Minibinder design against glutaredoxin-related protein 5

The target is mitochondrial glutaredoxin-related protein 5 from Neoptera, a group of winged insects.

Target sequence: MSGKLILRQLLRQGIVAQRMPMFKRFESATTASGATNFNKDTLKQLVNTNKVVIFMKGNPEAPKCGFSNAVVQILRMHGVQYDAHDVLQSDELRQSIKEFSDWPTIPQVYINGEFVGGCDILLQMHQSGDLIEELKKVGIESILLKEADNKDNTKAD

Starting binder, 67 residues: PPHYSRREIRRLARRARRLLRRGRADEAMAIIIDLLYIAQNQPPRMKAEIEAMILALIAMMPKEEPD

This is the structural model for those sequences.
């Protein structure tokens, strides 16, 4: 029974957040239904609030879809600090960010204000090592880079 | 320390493929996340093999995100 699925244990244990609901945090720009609050200028500011900014379903403590969860987990593996915006708090944000990036799906990842891609692209970058390099370009040292340097030491297979 | 055999890893990948073919992408993604963590703790050859399995699974993912 206690199958050695340590990853499942970590995912379960880390999600139990008893804090206040945070769904109103993402309304700081507007609460109105007619909103131009997520116009191009506002979204450009949002994607530049941190070196890494994501738009996801749910929040990092409680992702609401598997694709958003995968992005969160990849960023956690790299030790990256980022800002996250829950598009389920605002249909307008959800639609506007898709138009802003010209990308039809959530999640979306921005590095240094530039759209990088969604879940599948971030996964590919993680696997290829390109994500480590992109993070380095913006002054973020991935913890996977340190571990690779210390352990692999270029040991060939 | 926990040990995943090649056979167990391949079984996980096969299950994820079946889930993807049946349109159960969220459940498949949970397995992909497990494989990501497993790969980090493997020797380079096994890590590369798992990473190849993950890339093949990603190629099967739907282009549009399910709710």
């Amino acid at each position: 029974m206690s199958g050695k699925l340590i990853l499942r244990q970590l995912l379960r244990q880390g999600i139990v957040a008893q804090r206040m609901p945070m769904f109103k945090r993402f309304e700081s720009a507007t609460t109105a239904s007619g909103a131009t609050n997520f116009n191009k200028d506002t979204l450009k500011q949002l994607v530049n609030t941190n070196k890494v900014v994501i738009f996801m379903k749910g929040n990092p403590e409680a992702p609401k879809c598997g694709f958003s969860n995968a992005v969160v987990q990849i960023l956690r593996m790299h030790g990256v600090q980022y800002d996250a915006h829950d598009v389920l708090q605002s249909d307008e944000l959800r639609q506007s960010i898709k138009e802003f990036s010209d990308w039809p799906t959530i999640p979306q990842v921005y590095i240094n204000g530039e759209f990088v891609g969604g879940c599948d692209i971030l996964l590919q970058m993680h696997q290829s090592g390109d994500l480590i390099e992109e993070l380095k370009k913006v002054g973020i040292e991935s913890i996977l880079l340190k571990e690779a340097d210390n352990k692999d030491n270029t040991k060939a297979d | 320390p926990p040990h995943y055999s090649r056979r167990e890893i391949r079984r996980l990948a096969r299950r994820a493929r079946r889930l993807l073919r049946r349109g159960r992408a969220d459940e498949a993604m949970a397995i992909i996340i497990d494989l990501l963590y497993i790969a980090q703790n493997q020797p380079p050859r096994m890590k590369a093999e798992i990473e190849a399995m993950i890339l093949a699974l990603i190629a099967m993912m739907p282009k549009e995100e399910p709710d």

The site is mainly helical. It combines the target's nonpolar Phe67, Ala70, Met77 and Leu123 with polar Asn69, Gln73 and Gln127, and charged Lys57 and Arg94. The binder meets it with helices 2 and 3 and its tail. All structures and effects on binding come from computation, not experiment. Each step edits the incumbent, the best binder so far.

Step 1. The interface after Asp26Leu + Tyr37Phe + Glu51Gln is plausibly less stable. Helix 2 loses its hydrogen bonds from Asp26 to the target's Gly66 backbone and from Tyr37 to the target's Gln73, since neither new side chain can form them. Gln51 still rests against the target's Gln127. The lost polar contacts may explain the decline, and the starting design remains the incumbent.

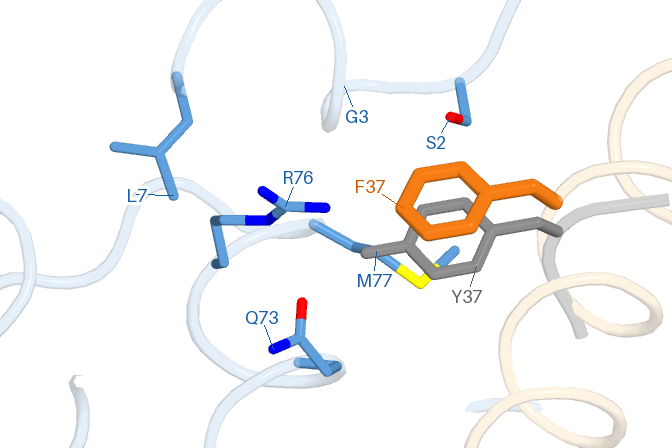
Tyr37Phe near the target's Gln73, Arg76 and Met77, with the old side chain gray, the new one orange and target residues blue. Only one of the repeated predictions is pictured each time, with dashes for its possible hydrogen bonds; only those that persist from model to model count as bonds in the text.

Step 2. Leu36Asn + Glu51Asn may render the binder far less potent than the incumbent. No reliable pose emerges. In the incumbent, Leu36 on helix 2 lies against the target's Met77 and Leu123, a greasy patch that would offer an asparagine little in return for shedding its water. The pair is dropped.

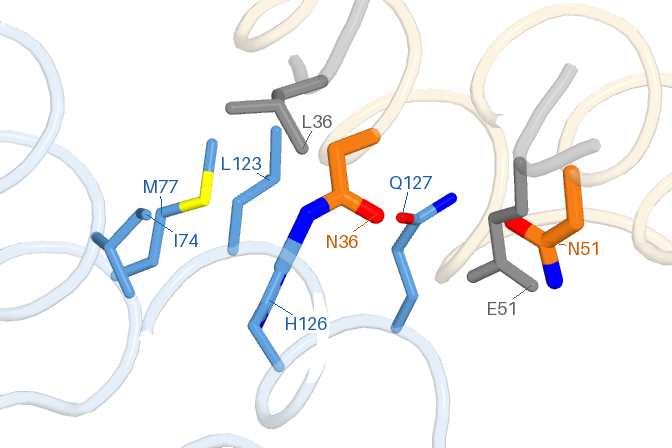
Leu36Asn + Glu51Asn with the target's Met77, Leu123 and Gln127.

Step 3. Once Asp26Met + Ile33Lys + Ile54Leu is in the sequence, predicted affinity is much lower. The binder cannot be placed with confidence. Ile33 on helix 2 normally covers the target's Asn69, Ala70 and Gln73, so lysine may be burying a charge, although either companion edit could contribute.

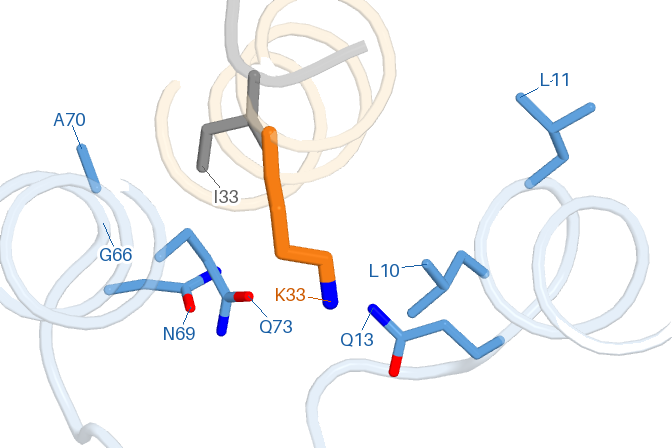
Ile33Lys with the target's Asn69, Ala70 and Gln73.

Step 4. When Leu36Ile + Glu51Asn is introduced, modelled binding improves, and this design becomes the incumbent. Ile36 keeps the contacts with the target's Met77 and Leu123, while the shorter, neutral Asn51 on helix 3 adds a hydrogen bond to the target's Gln127. The pose shifts, giving up the bond from binder Asp26 to target Gly66. This design differs from step 2 only at position 36, so isoleucine is clearly favored over asparagine there.

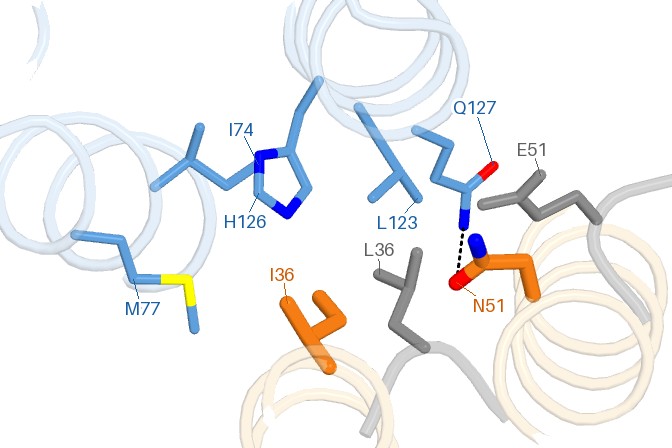
Leu36Ile + Glu51Asn with the target's Met77, Leu123 and Gln127.

Step 5. Computed for Arg15Asp + Ile33Asn: weaker binding. Asp15 on helix 1 loses the arginine's contact with the target's Lys4. Asn33 leaves the target's Asn69, Ala70 and Gln73 and only grazes Lys64 to Gly66, while binder Tyr37 loses its hold on the target's Gln73 and Met77. A polar residue at 33 may unseat helix 2.

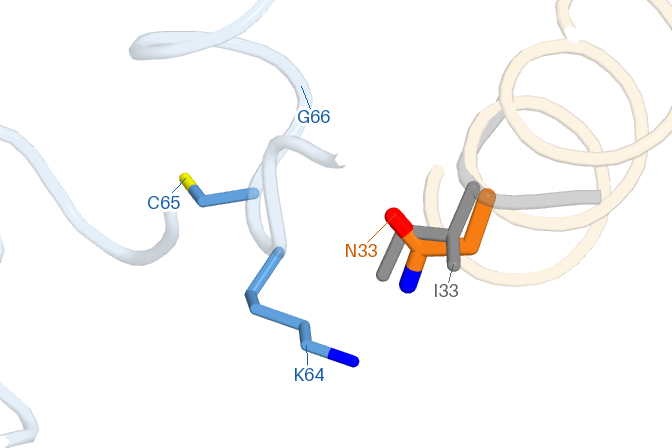
Ile33Asn with the target's Lys64, Cys65 and Gly66, the old binder laid onto the new pose.

Step 6. Ile33Met + Ile54Ala on the target: probable large impairment. Met33 reaches the target's Ala70 and Gln73 but misses Asn69, and Ala54 on helix 3 seems too short to replace isoleucine against the target's Leu123. Binder Tyr37 also parts from the target's Gln73. Both helices lose packing, so neither edit can be singled out.

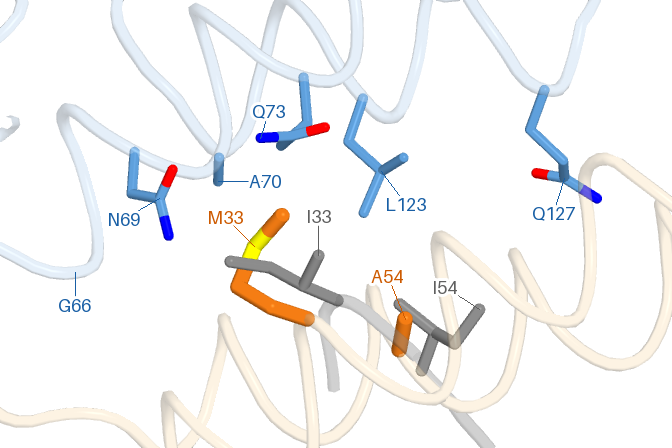
Ile33Met + Ile54Ala with the target's Asn69, Ala70, Gln73 and Leu123.

Step 7. The interface after Arg15Trp + Ile38Val + Gln40Gly is plausibly less stable. Position 15 trades the target's Lys4 for Leu7, and position 38 has no lasting contact either way. Gln40 on helix 2 hydrogen-bonds to the target's His126 and touches Leu144, whereas glycine only brushes Lys151. That loss, along with glycine's tendency to loosen helices, is a reasonable explanation.

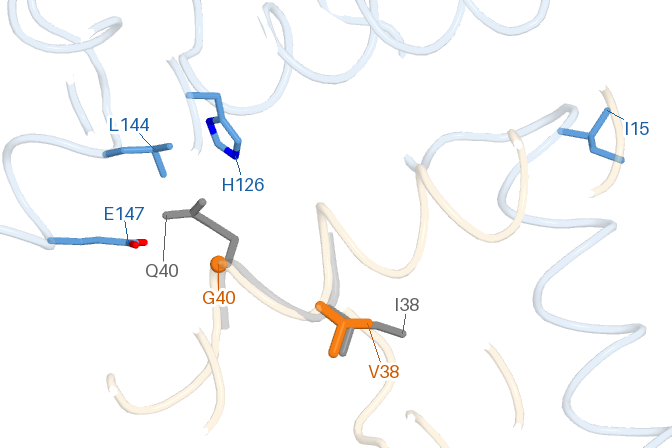
Gln40Gly and Ile38Val with the target's His126 and Leu144.

Step 8. Ile33Leu + Tyr37Phe may leave the binder far less potent. Of the isoleucine's target partners, Leu33 retains only Gln73. Phe37 stays on the target's Met77 but, lacking a hydroxyl, cannot hydrogen-bond to Gln73. Binder Ile54 also slips off the target's Leu123. Nonpolar character alone appears insufficient along this part of helix 2.

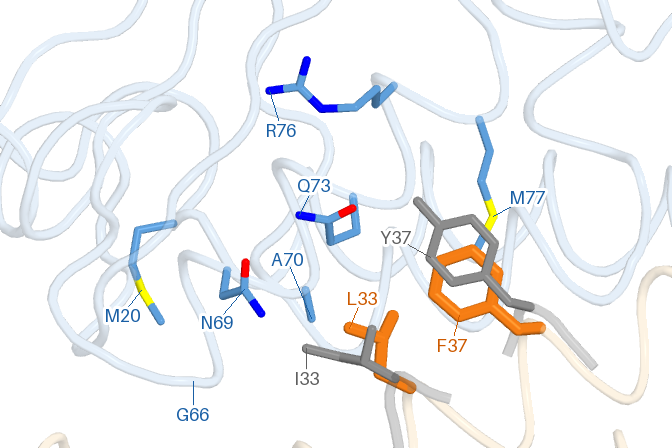
Tyr37Phe + Ile33Leu with the target's Asn69, Ala70, Gln73 and Met77.

Step 9. With Tyr4Arg + Ile33Phe in the sequence, expected affinity is much lower. There is no trustworthy pose to inspect. An aromatic ring may be too bulky where Ile33 meets the target's Ala70, but the edits also remove Tyr4, a binder loop residue that leans on the target's Leu10.

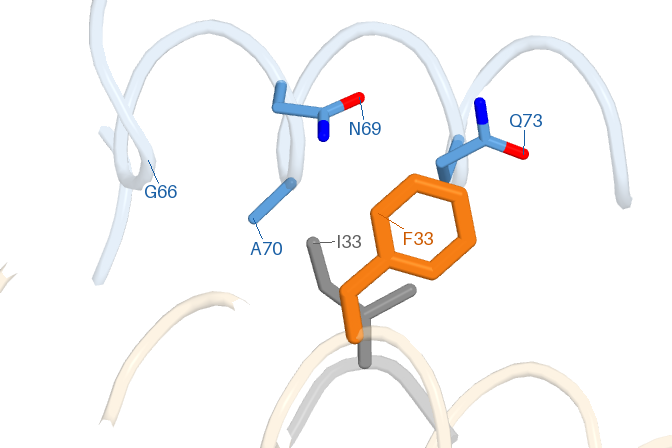
Ile33Phe with the target's Asn69, Ala70 and Gln73.

Step 10. When Ile33Val + Asp34Leu + Glu65Lys is introduced, predicted binding is greatly weakened. Val33, one carbon shorter, keeps the target's Ala70 and Gln73 but loses Asn69. Leu34 picks up the target's Leu10, while Lys65 loses the glutamate's faint contacts and reverses a charge in a tail that lies near target lysines. The shifted pose restores the bond from binder Asp26 to target Gly66 but breaks that from binder Gln40 to target His126.

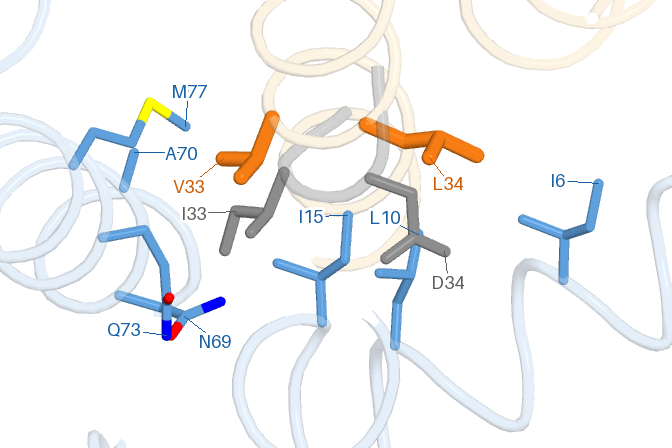
Ile33Val + Asp34Leu with the target's Leu10, Asn69, Ala70 and Gln73.

Step 11. Computed for Lys47Arg + Glu65Asp: tighter binding. Both edits are carried forward. Position 47 on helix 3 has no lasting target contact with either side chain. Position 65 keeps its negative charge and, as the pose shifts, skims the target's Lys57 and Thr105 instead of Lys98 and Pro104. Such light contacts do not explain the gain.

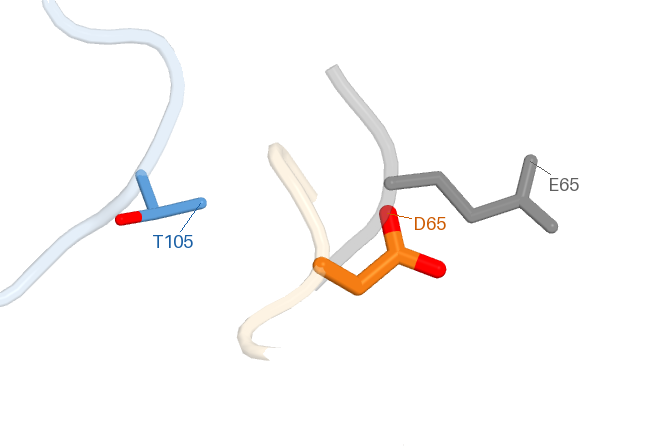
Glu65Asp with the target's Thr105.

Step 12. Ile36Leu + Ala48Arg on the target: probable impairment. Leu36 touches the target's Met77 and Leu123 just as isoleucine does, and position 48 on helix 3 remains out of contact. Binder Asp65 even gains a salt bridge to the target's Lys57. The contacts leave the decline unexplained, though isoleucine's branching close to the backbone may fit the patch better.

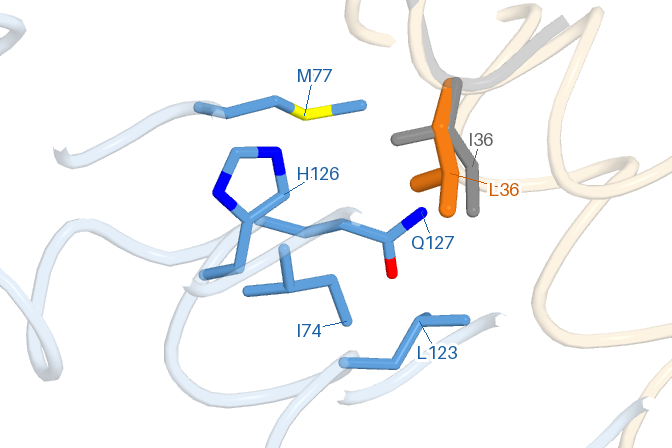
Ile36Leu with the target's Met77 and Leu123.

Step 13. The interface after Ile36Tyr + Leu55Thr + Met61Leu is plausibly less stable. Tyr36 spreads beyond the target's Met77 and Leu123 to Ile74, His126 and Gln127, and both it and Thr55 hydrogen-bond to Gln127. However, Leu61 on helix 3 loses the methionine's contact with the target's Phe67, and binder Gln40 leaves the target's Met77 and His126. The ring may win its contacts at its neighbors' expense.

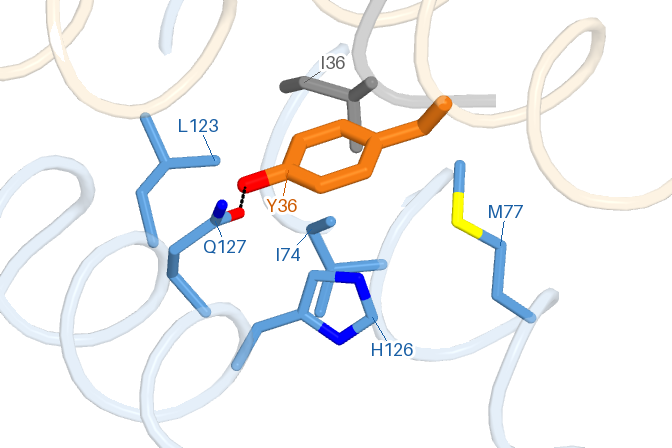
Ile36Tyr with the target's Ile74, Met77, Leu123, His126 and Gln127.

Step 14. Pro1Leu + Ala13Val + Ile36Leu may make the binder less potent. Positions 1 and 13 make no steady target contact before or after. Leu36 keeps the same partners, but the pose moves and binder Gln40 lets go of the target's Met77 and His126. Together with step 12, this suggests a preference for isoleucine, although the leucine is never tested alone.

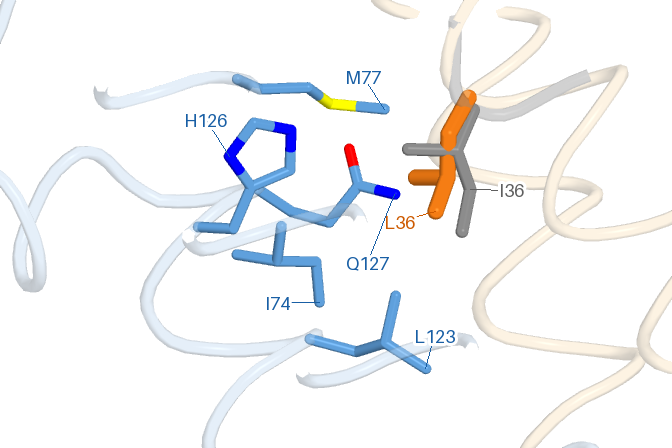
Ile36Leu with the target's Met77, Leu123 and His126.

Step 15. Once Ile36Leu + Gln40Ala + Glu64Asp is in the sequence, modelled affinity is much lower. Leu36 still meets the target's Met77 and Leu123. Ala40 trades the glutamine's contacts with the target's Met77, His126 and Leu144 for a backbone hydrogen bond to Lys151, and Asp64 no longer reaches the target's Phe67. Shortening these side chains probably compounds any cost of the leucine.

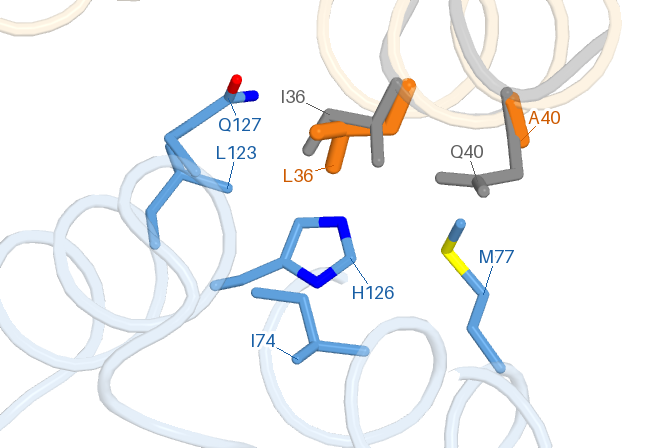
Ile36Leu and Gln40Ala with the target's Met77, Leu123 and His126, the old binder laid onto the new pose.

Step 16. When Ala30Glu + Leu55Arg + Pro62Met is introduced, predicted binding improves, giving a new incumbent. Glu30 on helix 2 just reaches the target's Asn69. On helix 3, Arg55 replaces leucine's nonpolar contact with a hydrogen bond to the target's Gln127, and Met62 settles against the target's Phe67 and Asp120, where proline only grazed Phe67. A donor suits the glutamine and a flexible nonpolar chain suits the ring, but their shares of the gain are unknown.

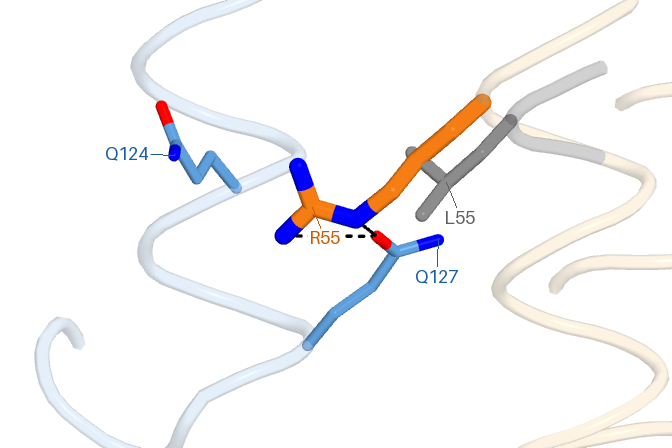
Leu55Arg with the target's Gln124 and Gln127.

Step 17. Computed for Asn51His + Arg55Lys + Pro66Val: much weaker binding. His51 touches the target's Gln127 without hydrogen-bonding to it, and Lys55 makes no lasting contact. Position 66 in the tail stays off the target. Losing both bonds to Gln127 is the likely cause, and preserving the positive charge at 55 does not compensate.

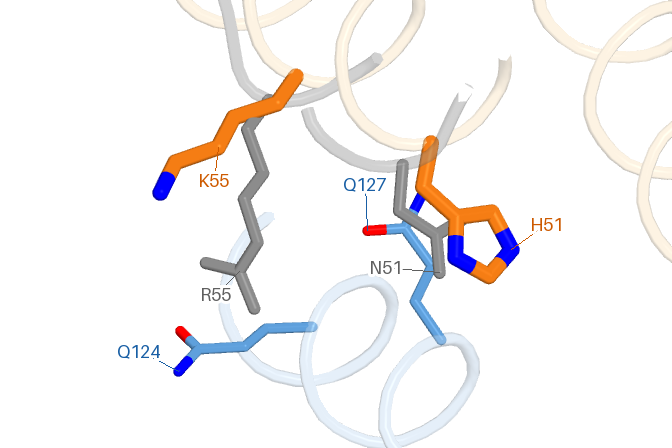
Asn51His + Arg55Lys with the target's Gln124 and Gln127.

Step 18. Tyr37Val + Asn51Thr on the target: probable large impairment. Val37 loses the hydrogen bond to the target's Gln73 and scarcely reaches Met77. Thr51 stays against the target's Gln127 but forms no bond, and binder Ile54 leaves the target's Leu123. Each helix thus gives up a polar anchor, plausibly for lack of reach.

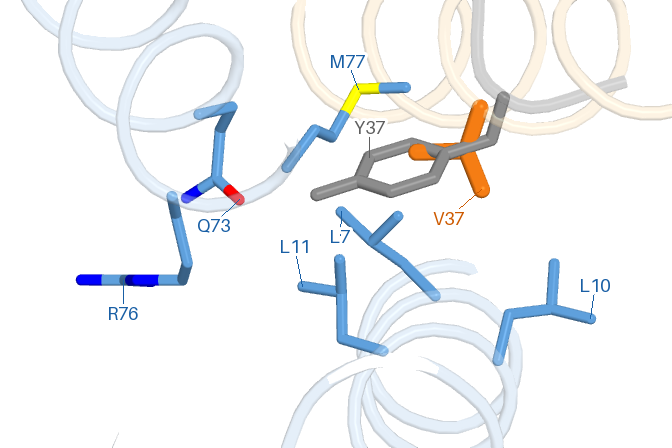
Tyr37Val with the target's Gln73, Arg76 and Met77.

Step 19. The interface after Ile36Trp + Pro43Tyr is plausibly far less stable. No dependable pose is found. Tryptophan may overfill the space beside the target's Met77 and Leu123. Pro43 has no steady target contact, but replacing it could alter the loop between helices 2 and 3.

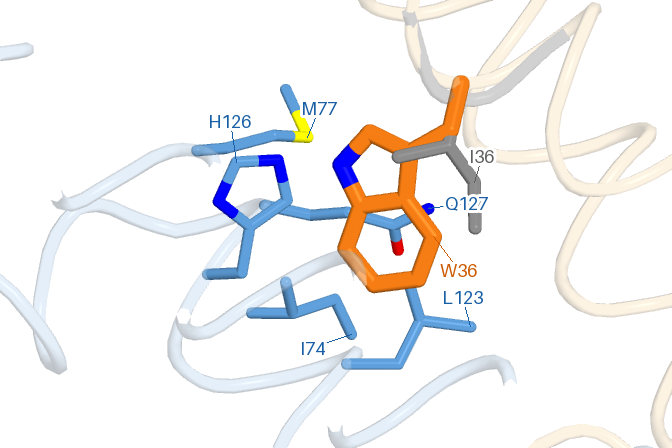
Ile36Trp with the target's Met77 and Leu123, the variant laid onto the earlier design's pose.

The best design comes from step 16 and carries Ala30Glu + Leu36Ile + Lys47Arg + Glu51Asn + Leu55Arg + Pro62Met + Glu65Asp. Its interface is modelled with confidence, and it is predicted to bind far better than the start.

Final binder: PPHYSRREIRRLARRARRLLRRGRADEAMEIIIDLIYIAQNQPPRMRAEINAMIRALIAMMMKEDPD

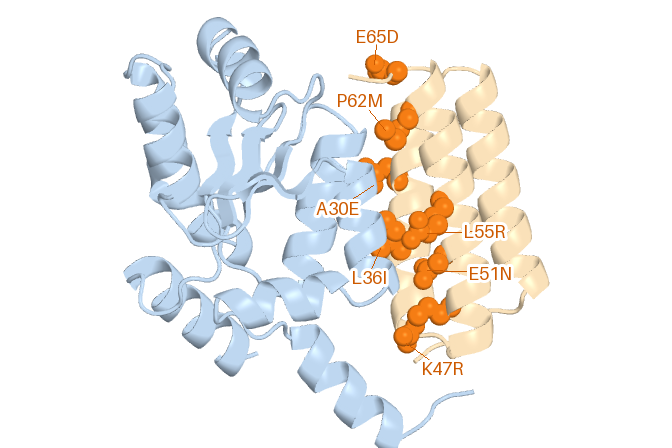
The final complex, with the target pale blue, the binder pale orange and side chains that differ from the start as orange spheres.

The predictions favor a closely fitted nonpolar core. Binder Ile33 covers the target's Asn69, Ala70 and Gln73, and every design replacing it fares worse, though always alongside other edits. Binder Ile36, Ile54 and Ile58 gather on the target's Leu123, with Ile36 also on Met77. Binder Met29, Met61 and Met62 surround the target's Phe67.

Around that core, the predictions favor polar groups of the right reach: Tyr37 for the target's Gln73, Gln40 for His126, and Asn51 and Arg55 for Gln127. In the tail, the binder's acidic Asp67 pairs with the target's Lys57 and Arg94, though no step tests it.

The changes to avoid, on these predictions, are polar or aromatic side chains at binder positions 33 and 36, smaller ones at 37, 40 and 54, and swaps that break the bonds to the target's Gln127. Even leucine in place of isoleucine deserves caution, and added contacts are no assurance of a gain when they displace the existing ones.